Student: The target is a bacterial cupin: MRAEDLIERLGLQPHPEGGWYRETWRAPSADGGRGAGTAIYYLLARGQRSHWHRVDASEIWLHHAGAALRLLTARDGVMRTRRLGTDWAAGELPQAVVAPGEWQAAEVDGDWVLVSCVVAPAFSFDGFEMAPPGWTPDGV
The starting minibinder is: SQEEKELKEDEVEYADNFYAAIIDQVEEKVSDPKIQERLKKKAEKLYDEFLEILSNVENILEPEVKEEMNKKLKEYYNEMLKIAKEAEAQ

In silico complex, binder last:
Amino acid sequence: MRAEDLIERLGLQPHPEGGWYRETWRAPSADGGRGAGTAIYYLLARGQRSHWHRVDASEIWLHHAGAALRLLTARDGVMRTRRLGTDWAAGELPQAVVAPGEWQAAEVDGDWVLVSCVVAPAFSFDGFEMAPPGWTPDGV
Amino acid sequence: SQEEKELKEDEVEYADNFYAAIIDQVEEKVSDPKIQERLKKKAEKLYDEFLEILSNVENILEPEVKEEMNKKLKEYYNEMLKIAKEAEAQ
């Protein structure tokens, strides 16, 4: 199965951070504000990445299929790398949580990777920030 | 240099990703063809103007030039987000 086939099958569209996504769930809000959470499918194909960004909410990455995803996070100049996948013997775990305001980026270690991303409270572009090109967390 | 080429390529990729996402949002959220066409043309104009600025920039690795380009990319993002908010309101 190719990344193109999944994009069509799941109805994915480009994301500003890079990669492809579709929102599959958005919790209702009684007051017109942010609901309890949102969920998306998110796909990275070879050569694509989730560029450095941060959100004003917690974000859970859940691996579903394909190659391992390398999740990079940064806070207070300290960078952390985690491999998301299902190869338990290789130390991969299928789930990771990124704290509110923590910088994050992702890469795929193969042809493609499919994950879900759950954001709580609900994702809003008002709380979404891209780092500029060439920016790194350690400021060098 | 290779480093300059890579930074300019990154700038193009960032602009492309945002443009593509905004066009898809407009197409998804806006059913009125006149409003849809107007918003898509606004997005295309912003994209083209940014690429023109980028194509004319020299010495992009100079700190002051890099800071100015980052400012222009942020302005581009903010204008694109205004288009997305208008599309959402439809």
């Amino acid at each position: 199965m190719r990344a193109e086939d999944l994009i069509e099958r799941l109805g994915l569209q480009p994301h500003p951070e890079g990669g492809w996504y579709r929102e599959t769930w958005r919790a209702p809000s009684a007051d017109g504000g942010r609901g309890a959470g949102t969920a998306i499918y998110y796909l990275l194909a070879r050569g694509q990445r989730s560029h450095w960004h941060r959100v004003d909410a917690s974000e859970i990455w859940l691996h579903h299929a394909g190659a391992a995803l390398r999740l990079l996070t940064a806070r207070d100049g300290v960078m952390r790398t985690r491999r998301l996948g299902t190869d338990w013997a290789a130390g991969e775990l299928p789930q990771a949580v990124v704290a509110p305001g923590e910088w994050q980026a992702a890469e795929v270690d193969g042809d493609w990777v499919l994950v879900s991303c759950v954001v709580a409270p609900a994702f809003s572009f008002d709380g979404f920030e891209m780092a500029p090109p060439g920016w790194t967390p350690d400021g060098v | 240099s290779q480093e300059e080429k890579e930074l300019k390529e990154d700038e193009v990729e960032y602009a492309d990703n945002f443009y593509a996402a905004i066009i898809d949002q407009v197409e998804e959220k806006v059913s009125d063809p006149k409003i849809q066409e107007r918003l898509k043309k606004k997005a295309e104009k912003l994209y083209d103007e940014f690429l023109e600025i980028l194509s004319n920039v020299e010495n992009i690795l100079e700190p002051e030039v890099k800071e100015e380009m980052n400012k222009k990319l942020k302005e581009y993002y903010n204008e694109m987000l205004k288009i997305a908010k208008e599309a959402e309101a439809q």
How does it sit?

Tutor: The structures and binding changes here are all computed, not measured. Binder helix 1 lies along target Q13 to P16, also reaching Y21, H51, M130 and P133. Helix 3 meets target F125, D126, M130, P132 and P133. Each mutant is compared with the reference, the best design so far.

Student: Binder N17 rests on target P16. What happens to binding with N17L?

Tutor: It probably stays level, so N17 remains. Leucine only grazes target P16, G18 and H51. Helix 3 gains contacts while binder E13 loses its hydrogen bond, perhaps an even trade.

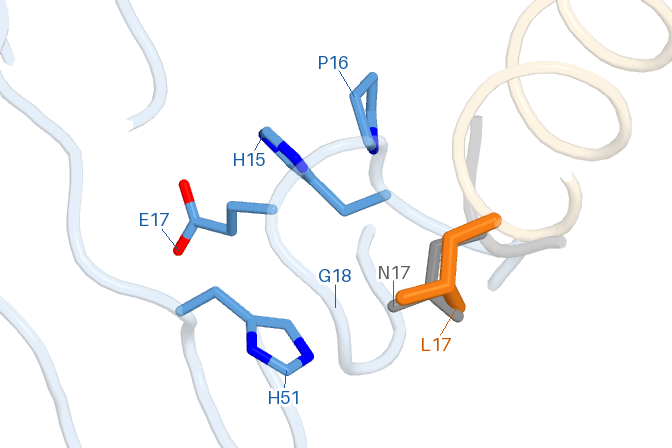
N17L near target P16, G18 and H51, with the old side chain gray, the new orange and target residues blue. Here and below, any dashes link polar atoms that lie close in one sampled model; the text follows the consensus of the predictions, so the two can differ.

Student: Binder F18 also touches target P16. Could F18L give a tighter hold?

Tutor: No, a looser hold is predicted. No reliable pose emerges, but an aromatic face may suit proline's ring better than leucine does.

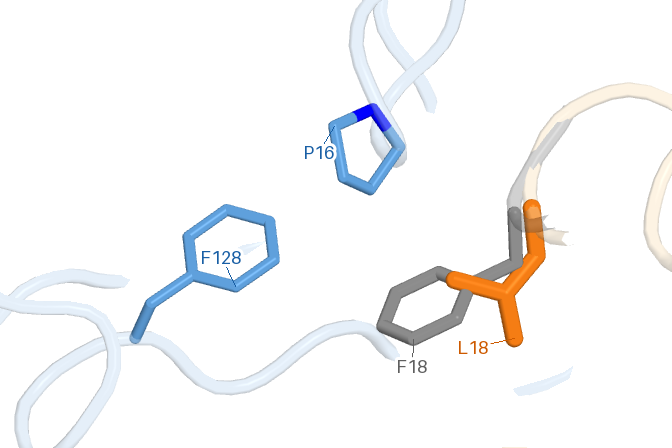
F18L beside target P16 and F128.

Student: On helix 3, N70 meets target P132. Explain what N70L does.

Tutor: It is expected to impair binding. The mutant cannot be placed confidently, so contacts offer no explanation.

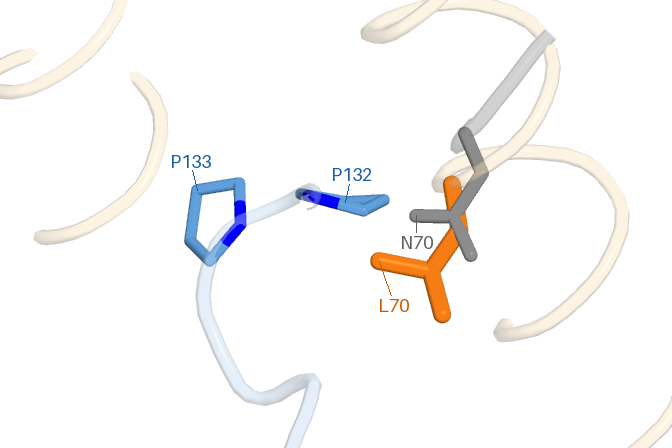
N70L beside target P132 and P133.

Student: On helix 1, E11 lies against target P133. Is E11Y likely to gain or lose affinity?

Tutor: Likely to gain a great deal, and it becomes the reference. Tyrosine touches the same proline, presumably offering a better packing surface than charged, flexible glutamate.

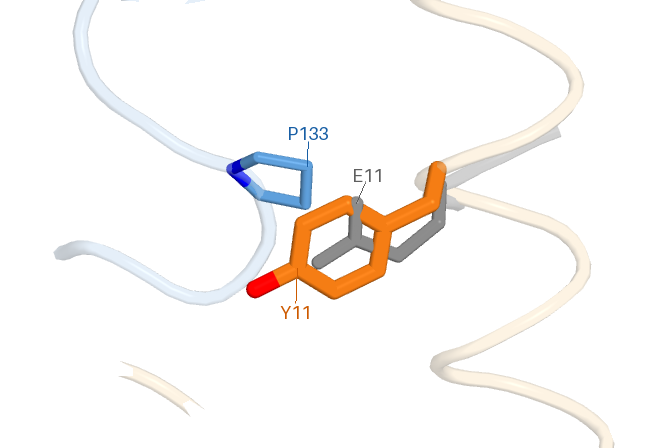
E11Y beside target P133.

Student: Binder Y14 hydrogen-bonds to target H51 and contacts M130, P132 and P133. Binder A21 touches target P16, and N70 target P132. What if we go with Y14F+A21I+N70I?

Tutor: Predicted binding gets much weaker. The binder shifts, and F14 keeps only target M130. Both isoleucines retain the old partners, with I21 adding target F125. Either the missing hydroxyl or the added bulk could be responsible.

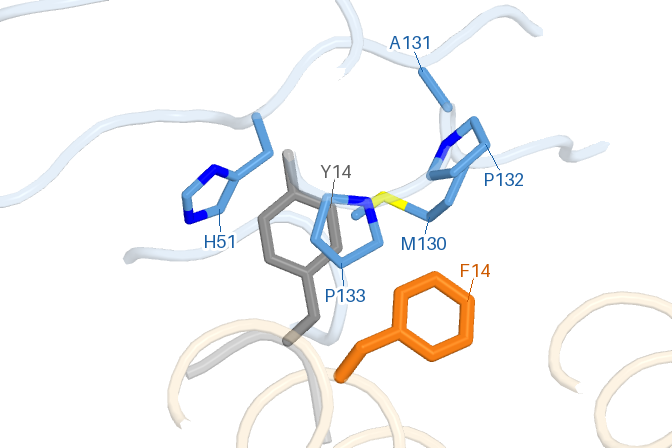
Y14F among target H51 and M130 to P133.

Student: Binder Y11 covers target P133, Y14 spans target H51 and the M130 stretch, and Y77 meets target M130. Is binding better after Y11S+Y14W+Y77M?

Tutor: No, it is modelled as far worse. S11 hardly reaches target P133, and W14 loses target P132 and the H51 hydrogen bond, while M77 keeps its partner. Losing the Y11 ring plausibly contributes, though no change is isolated.

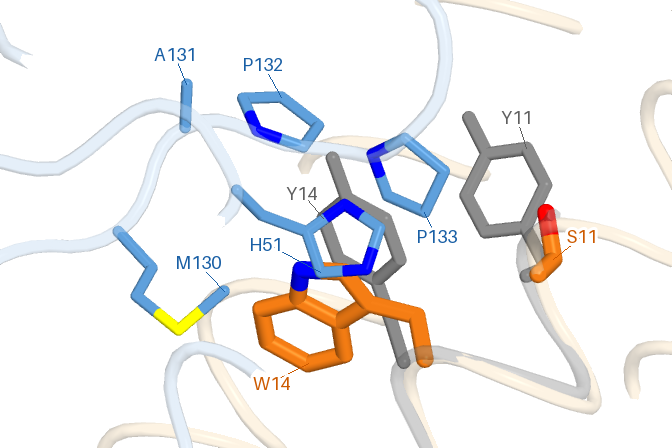
Y14W and Y11S among target H51 and M130 to P133.

Student: What happens with Y14V alone, given that tyrosine's broad reach?

Tutor: Binding probably deteriorates. Valine keeps target H51 and P133 but loses M130, P132 and the hydrogen bond, apparently being too short to span the site.

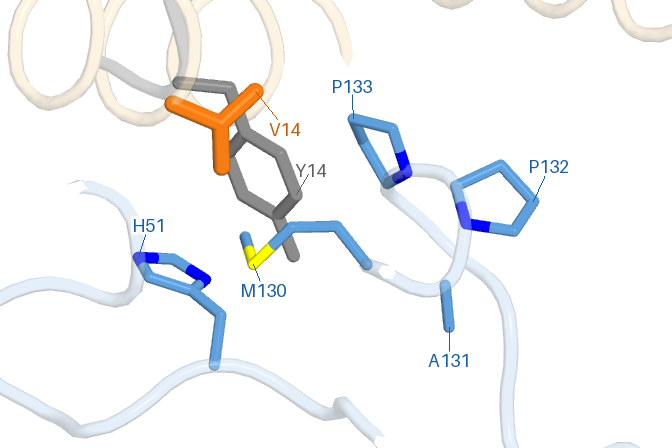
Y14V among target H51 and M130 to P133.

Student: On helix 1, D24 touches target Q13. Could D24S tighten the hold?

Tutor: Yes, a tighter hold is predicted, and D24S joins E11Y in the reference. Serine still touches Q13, and binder A21 picks up target H15. A smaller, uncharged residue may let the helix settle closer.

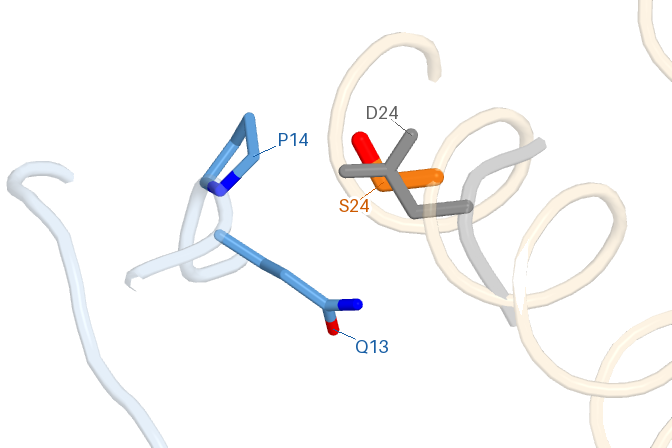
D24S beside target Q13 and P14.

Student: Binder F18 still rests on target P16. Explain what F18L does in this reference.

Tutor: It impairs modelled binding again. Leucine keeps P16, and salt bridges form to target R49, but binder Y14 and Y77 lose packing. The ring may help seat the wider interface.

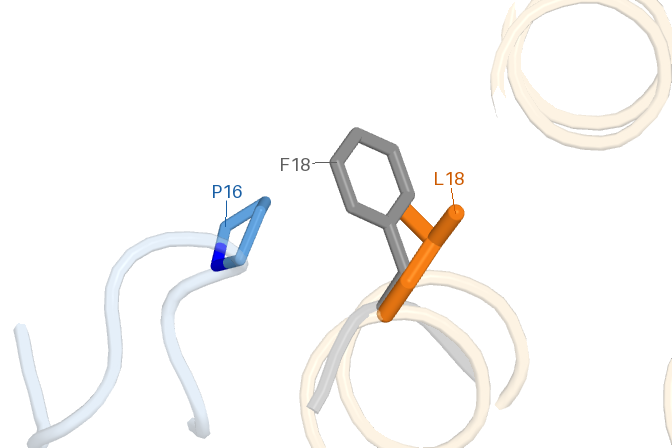
F18L beside target P16.

Student: Binder E13 hydrogen-bonds to target H51. Assess whether E13D gains or loses affinity.

Tutor: It likely loses affinity. Aspartate keeps the bond and binder Y14 gains target A131, but binder A21, S24 and Y77 lose contacts. Perhaps the shorter side chain pulls the binder out of position.

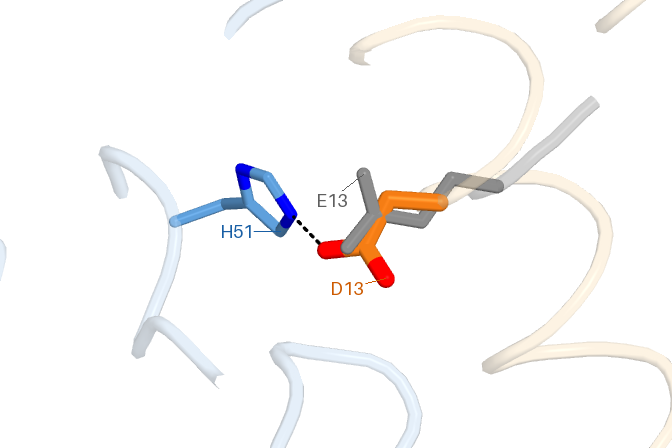
E13D beside target H51.

Student: Binder Y11 and L73 touch target P133, and N70 target P132. What happens if we go with Y11I+N70R+L73I?

Tutor: Computed binding gets much weaker. There is no trustworthy pose, so disturbed packing around the prolines is only a guess.

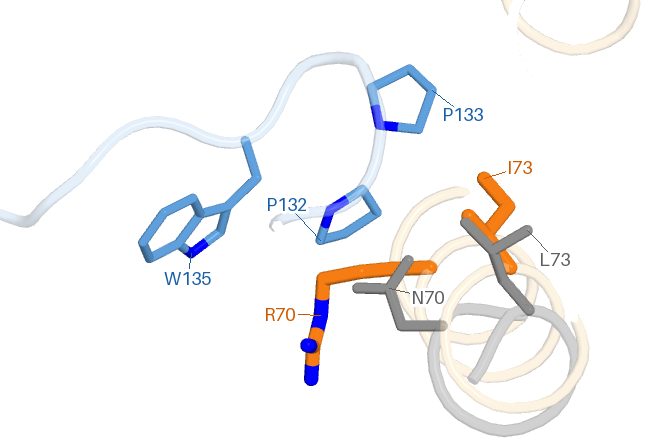
N70R and L73I near target P132, P133 and W135.

Student: Binder Y77 lies on target M130. Is binding better after Y77F, or not?

Tutor: Not better; it is predicted to be about unchanged, so Y77 stays. Phenylalanine keeps the contact, suggesting the hydroxyl is dispensable.

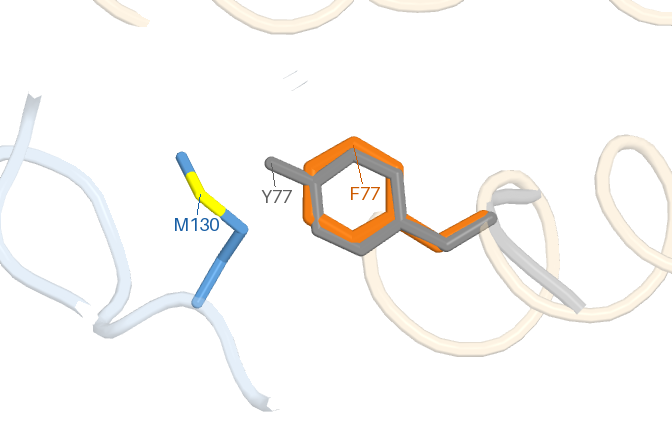
Y77F beside target M130.

Student: Binder E13 and E28 hydrogen-bond to target H51 and Q13 respectively, and L81 meets target F125. What happens with E13S+E28D+L81Y?

Tutor: Binding probably deteriorates. Y81 keeps its partner, but S13 has no lasting contact and D28 only brushes target Q13. The shortened polar side chains may lack the reach, although Y81 could share the blame.

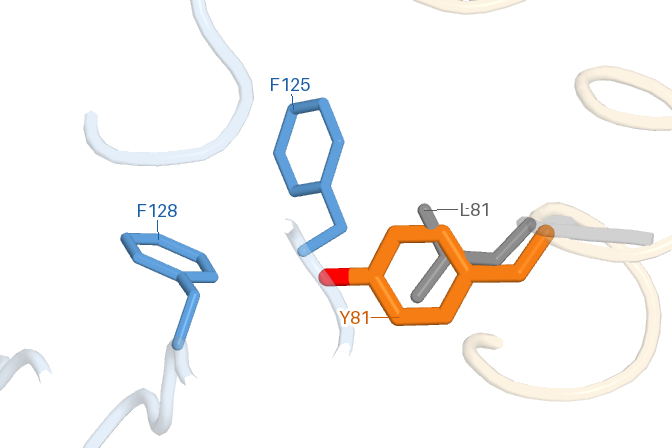
L81Y beside target F125 and F128.

Student: Binder Y14 now lies against target H51, M130 and both nearby prolines, N17 against target P16, and S24 against target Q13. Could Y14F+N17E+S24N tighten the hold?

Tutor: No, a far looser hold is expected. F14 and N24 keep their partners. Binder E17 leaves target P16 to bond with H51, while binder E13 loses its bond there. The glutamates may compete, but the changes cannot be separated.

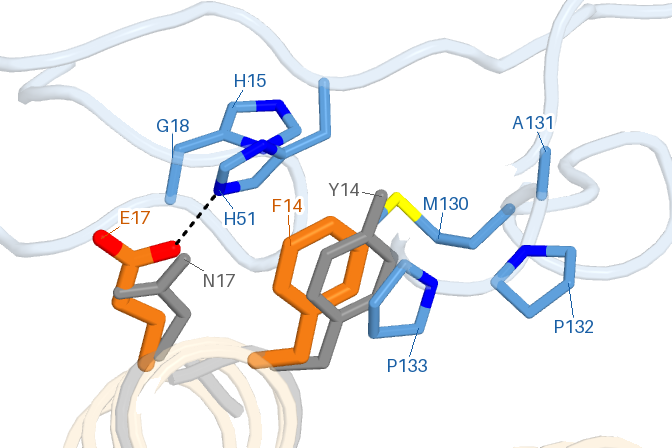
Y14F and N17E near target H15, G18, H51 and M130 to P133.

Student: Binder Y11 and N70 touch target P133 and P132, and E28 bonds to target Q13. Explain what Y11F+E28L+N70Q does.

Tutor: It impairs predicted binding. All keep their partners, and Q70 and S24 gain hydrogen bonds to the target's P133 backbone and Q13, respectively. L28 cannot make glutamate's bond, which may matter, but the contacts do not settle it.

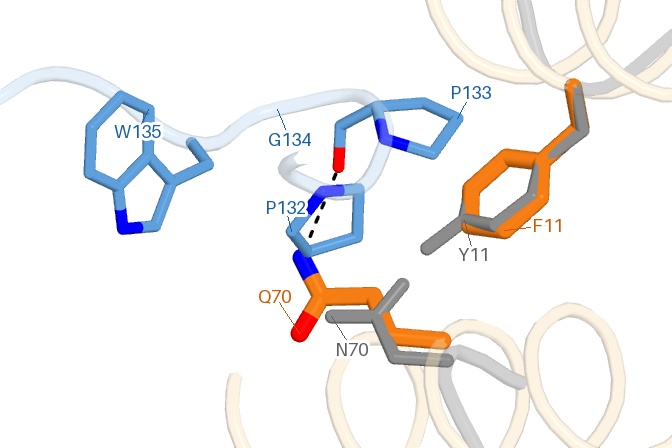
N70Q and Y11F near target P132 to W135.

Student: Binder N17 touches target P16, Y77 touches target M130, and A84 has no stable partner. Assess whether N17L+Y77F+A84L gains or loses affinity.

Tutor: It likely gains affinity, and becomes the reference. L17 fits against target P16 and G18, F77 keeps target M130, and L84 reaches target F125. Binder F18 adds target F128, while S24 and Q25 bond to target Q13. N17L and Y77F each look neutral alone, so extra nonpolar packing from A84L is a plausible cause, but that change is never isolated.

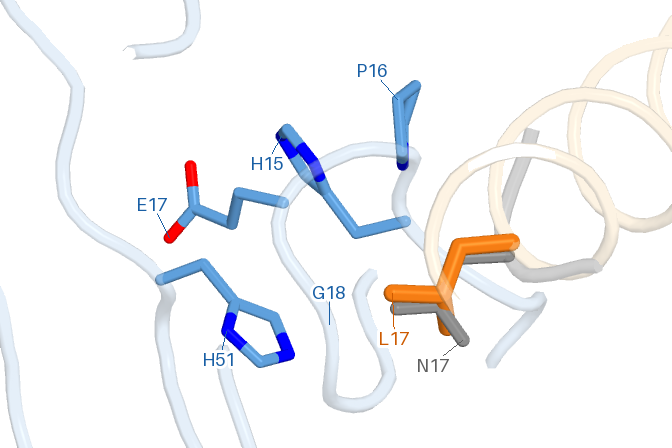
N17L near target H15 to G18 and H51.

Student: Which design ranks best overall?

Tutor: E11Y+N17L+D24S+Y77F+A84L, predicted to bind far better than the start, with a confidently modelled interface: SQEEKELKEDYVEYADLFYAAIISQVEEKVSDPKIQERLKKKAEKLYDEFLEILSNVENILEPEVKEEMNKKLKEYFNEMLKILKEAEAQ

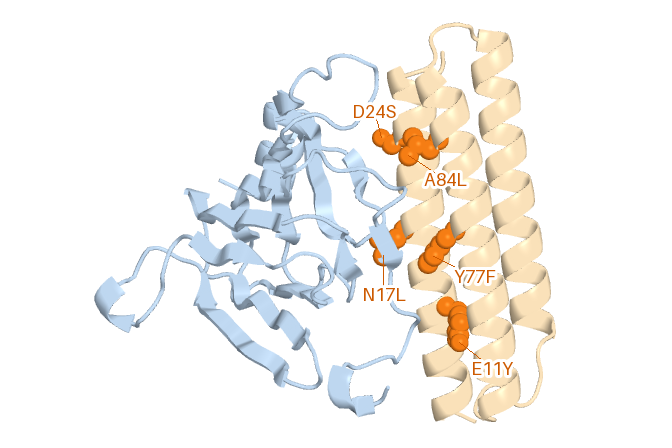
The final complex, with the target pale blue, the binder pale orange and side chains that differ from the start as orange spheres.

Student: What does this target want from a binder?

Tutor: The predictions favor aromatic rings against its prolines: binder Y11 on target P133, F18 on target P16, and Y14 bridging target H51, M130, P132 and P133. Nonpolar side chains fill out the best interface, with L17 on target P16, L73 on target P133, F77 on target M130, and L81 and L84 on target F125.

Among polar residues, they favor glutamate's length at binder 13 for target H51, and a small serine at 24 beside target Q13. The best design also keeps binder Q25 and E28 bonded to that glutamine, and K85 paired with target D126.

They argue against trading the rings at binder 14 and 18 for smaller aliphatic side chains, or shortening E13. Every mutant replacing N70 also fares worse, though only leucine is tried alone.